The target of this chapter section was gluconate 5-dehydrogenase from Pseudomonadota, an enzyme of the short-chain dehydrogenase family, and the binder was a 90-residue helical miniprotein. The structures and binding outcomes described here all came from a structure prediction model; none was measured.

Target sequence: MIDTNLTSAFLVSRTAAKRMIARRSGGKIVNIGSLTSQAARPTVAPYTAAKGGIKMLTCSMAAEWAQFNIQSNAIGPGYILTDMNTALIEDKQFDNWVKDSNPSQRWGRPEELIGTAVFLSSKASDYINGQIIYVDGGWLAVL

Starting binder, the first parent sequence: SSSSEDEEIDKNIKKYILEQLELMKSIIKYILKKNPNDKDAKKLLIKIKKIIKKIKKEKDVEIIIDTFLDFLSEFLSQLADWYDKYILNQ

A model of the two together, with the target as the first chain:
Amino acid sequence: MIDTNLTSAFLVSRTAAKRMIARRSGGKIVNIGSLTSQAARPTVAPYTAAKGGIKMLTCSMAAEWAQFNIQSNAIGPGYILTDMNTALIEDKQFDNWVKDSNPSQRWGRPEELIGTAVFLSSKASDYINGQIIYVDGGWLAVL
Amino acid sequence: SSSSEDEEIDKNIKKYILEQLELMKSIIKYILKKNPNDKDAKKLLIKIKKIIKKIKKEKDVEIIIDTFLDFLSEFLSQLADWYDKYILNQ
């Protein structure tokens, strides 16, 4: 459910922000959008709706916590080859749809998220706030 | 709101956190595939498995969130070094 994932991300992020504020340390909040859900249908609408929600949440957190030197950003992953996705990967019809609809014509790998996570959690992103970086092989770009 | 709604919210937070931990575990396994002798990755794999088991049994959502955030801090402090060693230098 789209609302429950966003609520969970917000509540976890709020706890992290409270810790940073109490320590007067500033910090980096990087939310990663859902990598899985229940068995997905081969359409882009749930993907697009989920990405829109995390973008709006990220903007709100960035605006609220910037005064505490907290940057809040997000990663929007595409379909990633994880153990959590085994059933979807083994569904030939869904697997073909993922490969055919993505400009990169493949699933992403978990290690392909590392660089963006490192960048957004480092000093290199000190002036980046309220942004989402899509690590999705170009999928969102072709809607 | 009712205690039933609060229980559902807590279950959703736990599910969200476990999904994040499974991603982190996949990354640690990738590091160990590149270097089975990476001592920091070995330690973190053992630790994340224990944390996943702990969180699955834990009912207090504040303890669940705190446990996750403590581990996340430790994981992120290591991730940059692994990126340099195994991603950029490959």
């Amino acid at each position: 459910m789209i609302d429950t994932n966003l609520t969970s991300a917000f509540l976890v992020s709020r706890t992290a922000a409270k810790r940073m504020i109490a320590r007067r340390s500033g910090g980096k909040i990087v939310n990663i959008g859902s990598l899985t859900s229940q068995a997905a249908r081969p359409t882009v609408a749930p993907y697009t709706a989920a990405k829109g929600g995390i973008k709006m949440l990220t903007c709100s957190m960035a605006a609220e916590w910037a005064q505490f030197n907290i940057q809040s950003n997000a990663i929007g992953p595409g379909y990633i080859l994880t153990d959590m996705n085994t059933a979807l990967i083994e569904d030939k019809q869904f697997d073909n749809w993922v490969k055919d609809s993505n400009p990169s014509q493949r699933w992403g790998r978990p290690e392909e998220l590392i660089g963006t996570a490192v960048f957004l959690s480092s000093k290199a992103s000190d002036y980046i706030n309220g942004q989402i970086i899509y690590v999705d092989g170009g999928w969102l770009a072709v809607l | 709101s009712s205690s039933s709604e609060d229980e559902e919210i807590d279950k959703n937070i736990k599910k969200y956190i476990l999904e994040q931990l499974e991603l982190m575990k996949s990354i640690i396994k990738y590091i160990l595939k590149k270097n089975p002798n990476d001592k920091d990755a070995k330690k973190l794999l053992i630790k994340i498995k224990k944390i996943i088991k702990k969180i699955k049994k834990e009912k207090d959502v504040e303890i669940i969130i705190d446990t996750f955030l403590d581990f996340l801090s430790e994981f992120l402090s290591q991730l940059a070094d692994w990126y340099d060693k195994y991603i950029l230098n490959q």

The site posed a mixed chemical problem. Two target helices presented small and aliphatic side chains (S8, A9, V12, T15 and A16 on one; I114, G115, A117 and V118 on the other), which offered broad but shallow apolar contact. Charged groups bordered this surface: R19 at one end, D83 and E111 toward the other, with M84 exposed in a nearby loop. A binder therefore had to cover the apolar surface while satisfying the charges around it. In the starting model, binder helix 1 ran along T4 to V12 and on to the D83 loop, and binder helix 3 covered T15 to R19 and I114 to V118.

The first variant combined L23K+Y30W+L69F. In the parent sequence, L23 sat against target I32, L35 and L113, Y30 against E111, and L69 against T15, A16 and R19. Applied to the parent sequence, the three mutations were predicted to disfavor binding strongly, and the parent was retained. The model placed none of the new side chains reliably, so the contacts gave no explanation; a lysine charge in the apolar setting of L23 may have contributed.

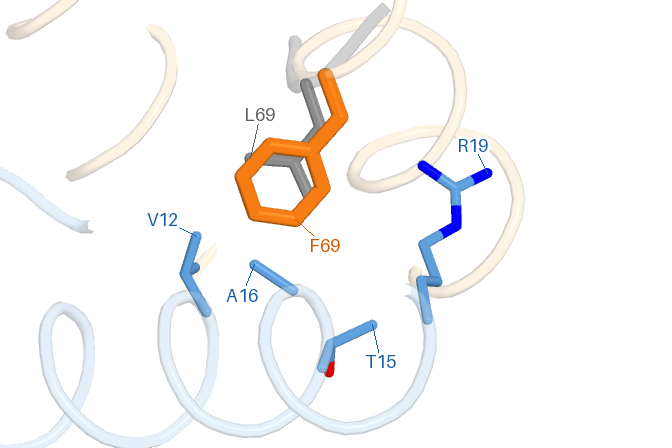
Close-up of L69F near target V12, T15, A16 and R19, with the old side chain in gray, the new one in orange and target residues in blue. Only one of the repeated predictions is pictured each time, with dashes for its possible hydrogen bonds; the description keeps to bonds found in a majority of the models.

The variant Q20F+Y30R+D70T altered a residue with only slight contact to I32 (Q20), the tyrosine against E111, and an aspartate that formed a salt bridge with R19. Predicted outcome of Q20F+Y30R+D70T: a large destabilization of the complex with the target, so the parent sequence stayed in place. Again no dependable placement was obtained. An arginine near E111 is complementary in charge, so the result remained unexplained.

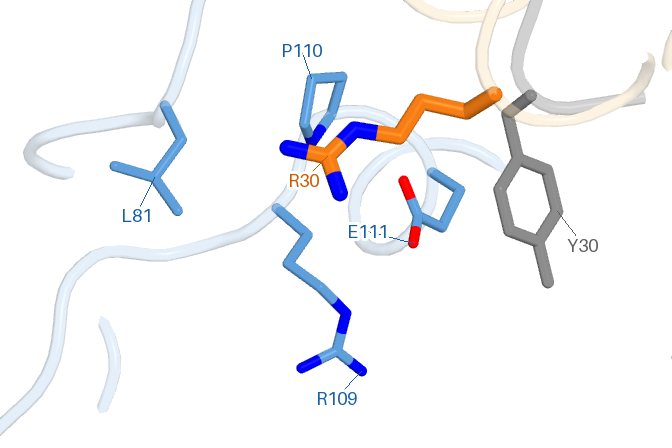
Close-up of Y30R with target L81, R109, P110 and E111.

In I13L+D66Q+L79A, the original I13 contacted S8 and L11 and made a backbone hydrogen bond to S8; D66 paired with R19 through both its backbone and its charge; L79 lay on I114 and V118. I13L+D66Q+L79A had no predicted effect on binding, and the parent sequence was kept. L13 retained S8 but not L11, Q66 kept a hydrogen bond to R19, and A79 made only slight contact with I114 and V118. Binder I87 now reached I114, which may have compensated for the smaller alanine.

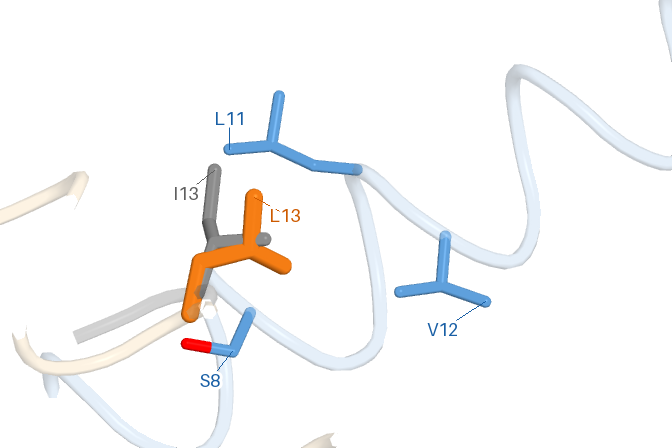
Close-up of I13L with target S8, L11 and V12.

The variant I13F+E22L+L79Y returned to I13 and L79 and also replaced E22, which rested on M84. Applied to the parent sequence, it was predicted to disfavor binding strongly and was not carried forward. No new contacts could be assigned with confidence. Both aromatic replacements were bulkier than the aliphatic residues they replaced and may have fitted poorly, although the three changes could not be separated.

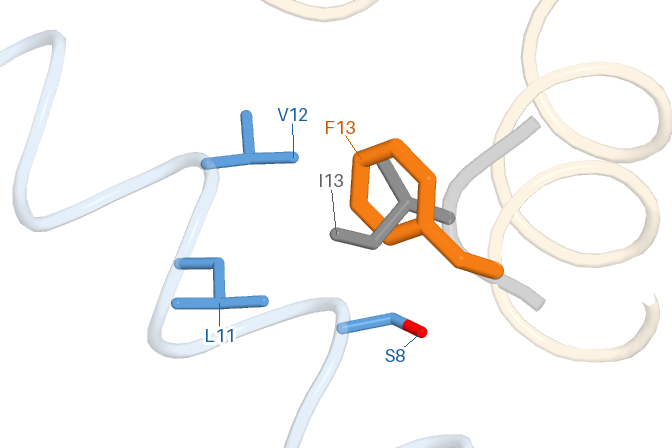
Close-up of I13F with target S8, L11 and V12.

K29R+F68L+Y83I affected a lysine in a salt bridge with D83, a phenylalanine against V12, and a tyrosine spanning I114, G115 and V118. Predicted outcome of K29R+F68L+Y83I: a plain destabilization of the complex with the target; the parent sequence was unchanged. R29 preserved the salt bridge, but L68 made only marginal contact with V12, and I83 kept I114 alone. The loss of two aromatic rings, with their larger contact surface, was a plausible cause.

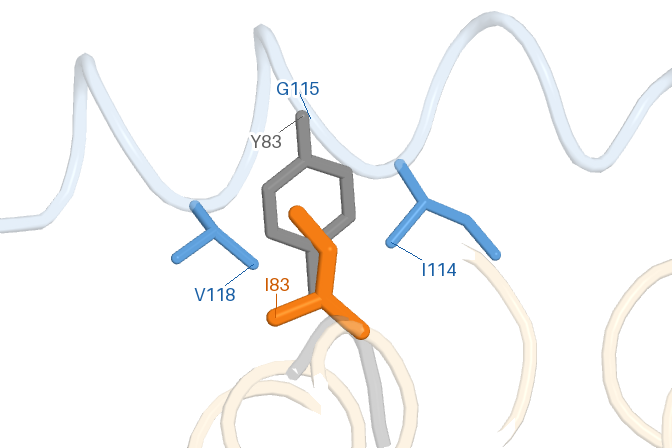
Close-up of Y83I with target I114, G115 and V118.

Y16V+L23Y+L79Y replaced the tyrosine that covered S8, A9 and V12, the leucine among I32, L35 and L113, and the leucine on I114 and V118. Y16V+L23Y+L79Y was predicted to weaken binding greatly, and the parent sequence remained the reference. The new side chains had no reliable positions. Valine is much smaller than tyrosine and may have left the S8-to-V12 surface poorly covered.

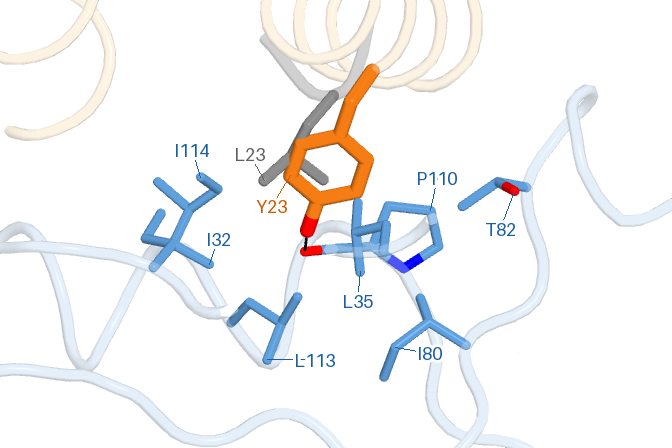
Close-up of L23Y with target I32, L35, I80, T82, P110, L113 and I114.

The variant Y16K+F68L+I87N changed the same tyrosine, the phenylalanine on V12, and an isoleucine that only grazed E111. Applied to the parent sequence, it was predicted to disfavor binding by a wide margin and was set aside. K16 made only slight contact with N5 and S34, L68 scarcely met V12, and N87 had no stable partner. Binder I9 gained T7, and the N12 side chain bonded to N5 and the T4 backbone, but the N12 backbone bond to S8 and the I17 contact with V12 disappeared. A charged lysine was probably a poor substitute for an aromatic ring beside A9 and V12.

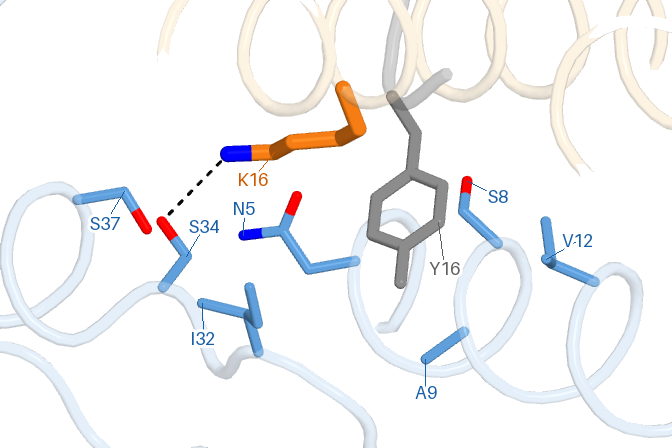
Close-up of Y16K with target N5, S8, A9, V12, I32, S34 and S37.

In N12R+E19A+E22D, N12 had contacted T4 and bonded to S8 through its backbone, E19 had bonded to T36 and touched M84, and E22 had touched M84. Predicted outcome of N12R+E19A+E22D: the complex with the target was left essentially unchanged, and the parent sequence was retained. R12 reproduced both N12 interactions. A19 kept M84 but lost T36, whereas D22 added a hydrogen bond to the M84 backbone despite lying near the like-charged D83; these gains and losses may have balanced.

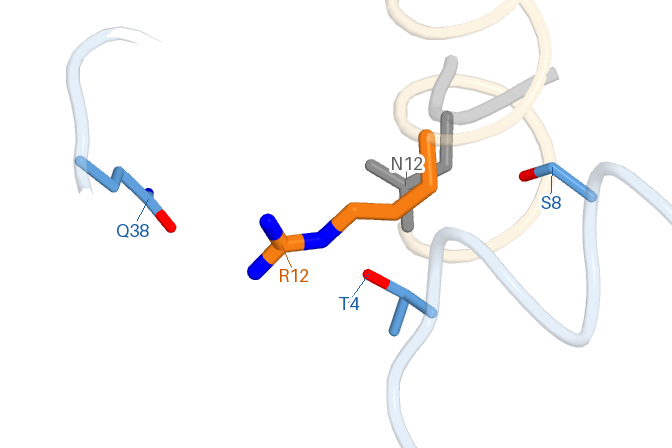
Close-up of N12R with target T4, S8 and Q38.

N12H+E22K+D70N tested the same N12 and E22 together with the aspartate paired to R19. N12H+E22K+D70N had no predicted effect on binding, and the parent sequence stood. H12 kept T4 and the backbone bond to S8, and K22 still lay on M84. N70 exchanged the salt bridge for a hydrogen bond to R19, so a polar partner was apparently sufficient in this context.

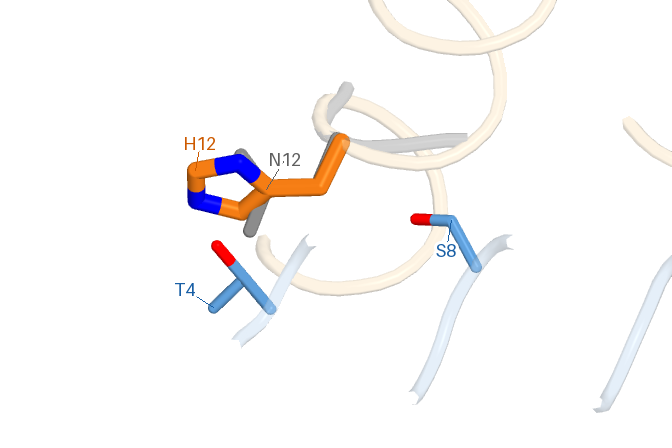
Close-up of N12H with target T4 and S8.

The variant I9W+Y30N+F68W changed an isoleucine that grazed L11, the tyrosine against E111, and the phenylalanine on V12. Applied to the parent sequence, it was predicted to disfavor binding plainly and was not adopted. W9 reached T4 and T7, and N30 contacted P110 and bonded to E111. K34 also paired with E111, though close to the like-charged R109, and I87 met I114. W68, however, made only slight contact with V12; tryptophan may have been too large there.

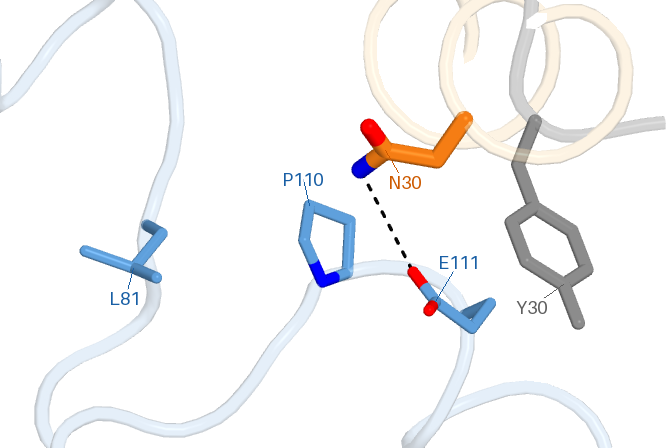
Close-up of Y30N with target L81, P110 and E111.

E19L+L23H+Y30I removed the E19 bond to T36 and replaced the leucine on I32, L35 and L113 and the tyrosine on E111. Predicted outcome of E19L+L23H+Y30I: the complex with the target was left about as stable as before, so the parent sequence did not change. L19 retained M84, H23 shifted to M84, and I30 moved from E111 to P110. Apolar contact with M84 and P110 may have offset what was lost.

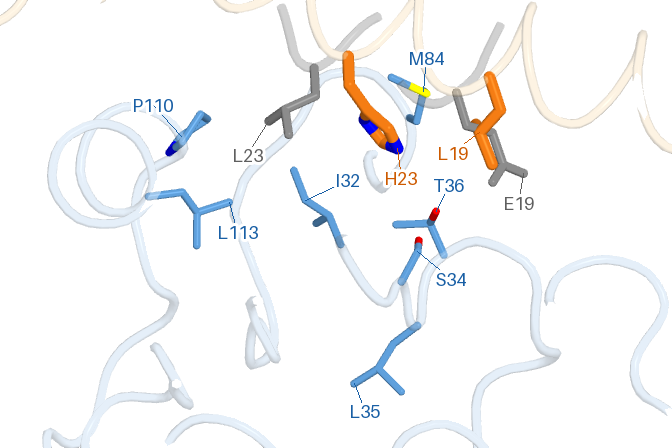
Close-up of L23H and E19L with target I32, S34, L35, T36, M84, P110 and L113.

I13V+Y16H+L79D altered three residues on the apolar surface: I13 at S8 and L11, Y16 at S8, A9 and V12, and L79 at I114 and V118. I13V+Y16H+L79D was predicted to weaken binding severely, and the parent sequence was kept. V13 retained its S8 interactions but lost L11, H16 lost V12, and D79 touched only V118. Placing a negative charge beside aliphatic side chains was a likely contributor.

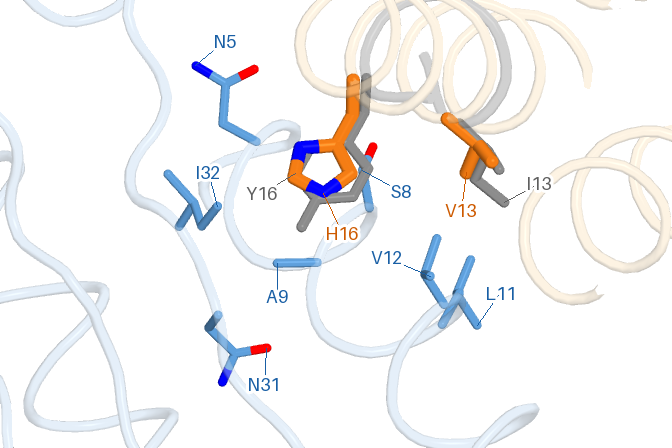
Close-up of Y16H and I13V with target N5, S8, A9, L11, V12, N31 and I32.

The variant E19L+E22L+D70Y replaced both glutamates near M84 and the aspartate paired with R19. Applied to the parent sequence, it was predicted to disfavor binding plainly, and it was discarded. L19 only grazed M84, while L22 and Y70 found no stable partner. Neighboring L69 also lost T15 and R19. The uncharged Y70 offered no replacement for the salt bridge, which may explain part of the loss.

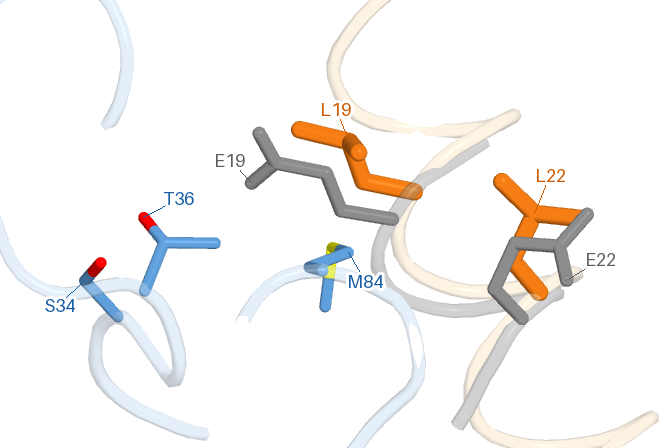
Close-up of E19L and E22L with target S34, T36 and M84.

S26D+Y30F+Y83H changed a serine resting on P110, the tyrosine against E111, and the tyrosine spanning I114, G115 and V118. Predicted outcome of S26D+Y30F+Y83H: a plain stabilization of the complex with the target, and this variant became the new parent sequence. D26 kept P110 and formed a hydrogen bond to the D83 backbone, though the two acidic side chains lay close together. F30 stayed on E111, H83 kept I114 and G115 but not V118, and N12 lost its contact with T4. The added D26 bond may have helped, but no variant isolated it.

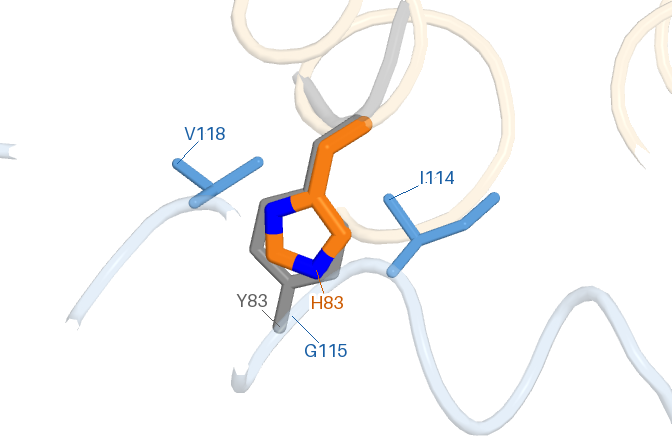
Close-up of Y83H with target I114, G115 and V118.

Against this new parent, I13L+Y16L+L69M modified I13 on S8 and L11, Y16 on S8, A9 and V12, and L69 on T15, A16 and R19. I13L+Y16L+L69M was predicted to weaken binding plainly, and the parent sequence was retained. L13 contacted L11 and V12 and kept its backbone bond to S8, but L16 lost V12 and M69 lost T15. E8 and I9 gained contacts with T4 and T7, and I9 replaced N12 as a backbone partner of S8. Leucine lacks the size of tyrosine, which may account for the thinner coverage at position 16.

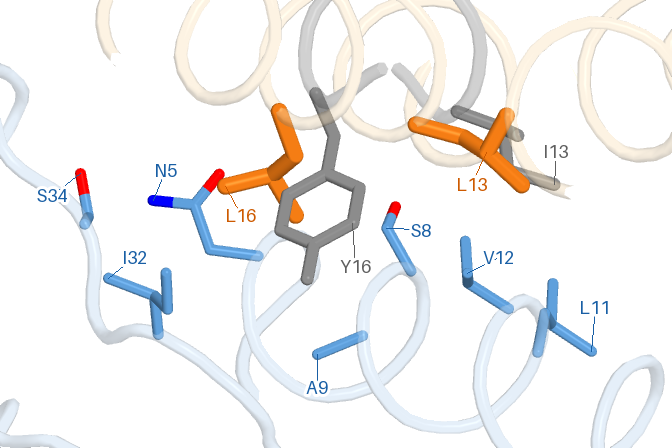
Close-up of Y16L and I13L with target N5, S8, A9, L11, V12, I32 and S34.

I13T+K42R+L76M combined the isoleucine at S8 and L11 with K42, which had no stable target contact, and L76, which only grazed S121. Applied to the parent sequence, these mutations were predicted to favor binding plainly, and the variant was carried forward. T13 lost L11 but kept S8 and its backbone bond there, adding a side-chain hydrogen bond to S8. M76 contacted A117, R42 still touched nothing, and N12 regained T4 while giving up its backbone bond to S8. The polar match between threonine and serine may have contributed, as may the M76 contact.

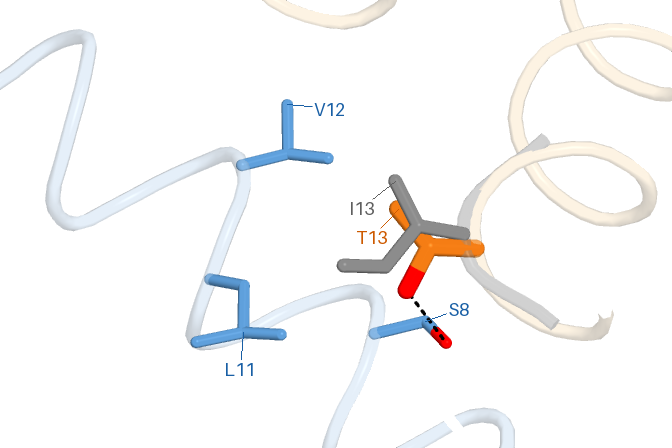
Close-up of I13T with target S8, L11 and V12.

The best design overall was therefore the starting sequence carrying I13T, S26D, Y30F, K42R, L76M and Y83H, with a confidently modelled interface.

Final binder: SSSSEDEEIDKNTKKYILEQLELMKDIIKFILKKNPNDKDARKLLIKIKKIIKKIKKEKDVEIIIDTFLDFLSEFMSQLADWHDKYILNQ

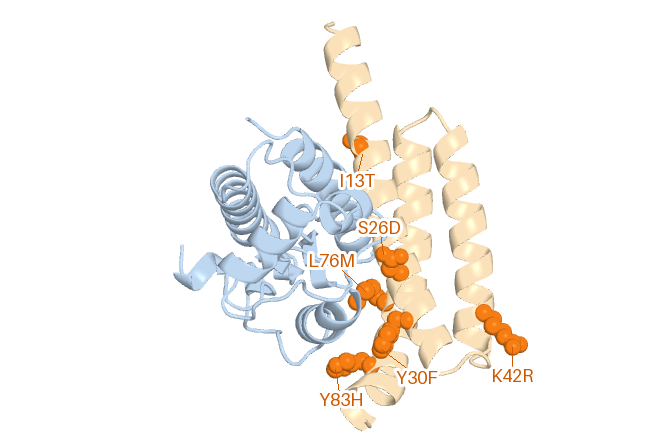
The whole final complex, with the target in pale blue, the binder in pale orange and the side chains that differ from the start as orange spheres.

Taken together, the predictions favored a binder that covered the shallow apolar surface with well-sized side chains and met the charges at its edges. Tyrosine at position 16 appeared most important for S8, A9 and V12: valine, lysine, histidine and leucine all occurred in weakened variants, though never alone. F68 on V12 and L69 on T15, A16 and R19 followed the same pattern, and their replacements are best avoided. At position 79, an aliphatic residue suited I114 and V118; tyrosine and aspartate accompanied large losses, whereas alanine was tolerated once. Position 13 accepted threonine beside S8 in an improved variant, while phenylalanine and valine appeared only in much weaker ones and leucine gave mixed results.

At the edges, D66 and D70 suited R19, with glutamine and asparagine tolerated, respectively, as hydrogen-bonding substitutes. K29 paired with D83, and D26 could bond to the backbone of that residue. Position 22 tolerated aspartate or lysine near M84, but leucine appeared only in weakened variants. Positions 30 and 83 accepted phenylalanine and histidine, respectively, in an improved combination; at position 30, tryptophan, arginine and asparagine accompanied losses, while isoleucine was neutral. Position 12 tolerated arginine and histidine. Because every variant carried three mutations, these preferences remain provisional, and single mutations would be needed to assign each effect.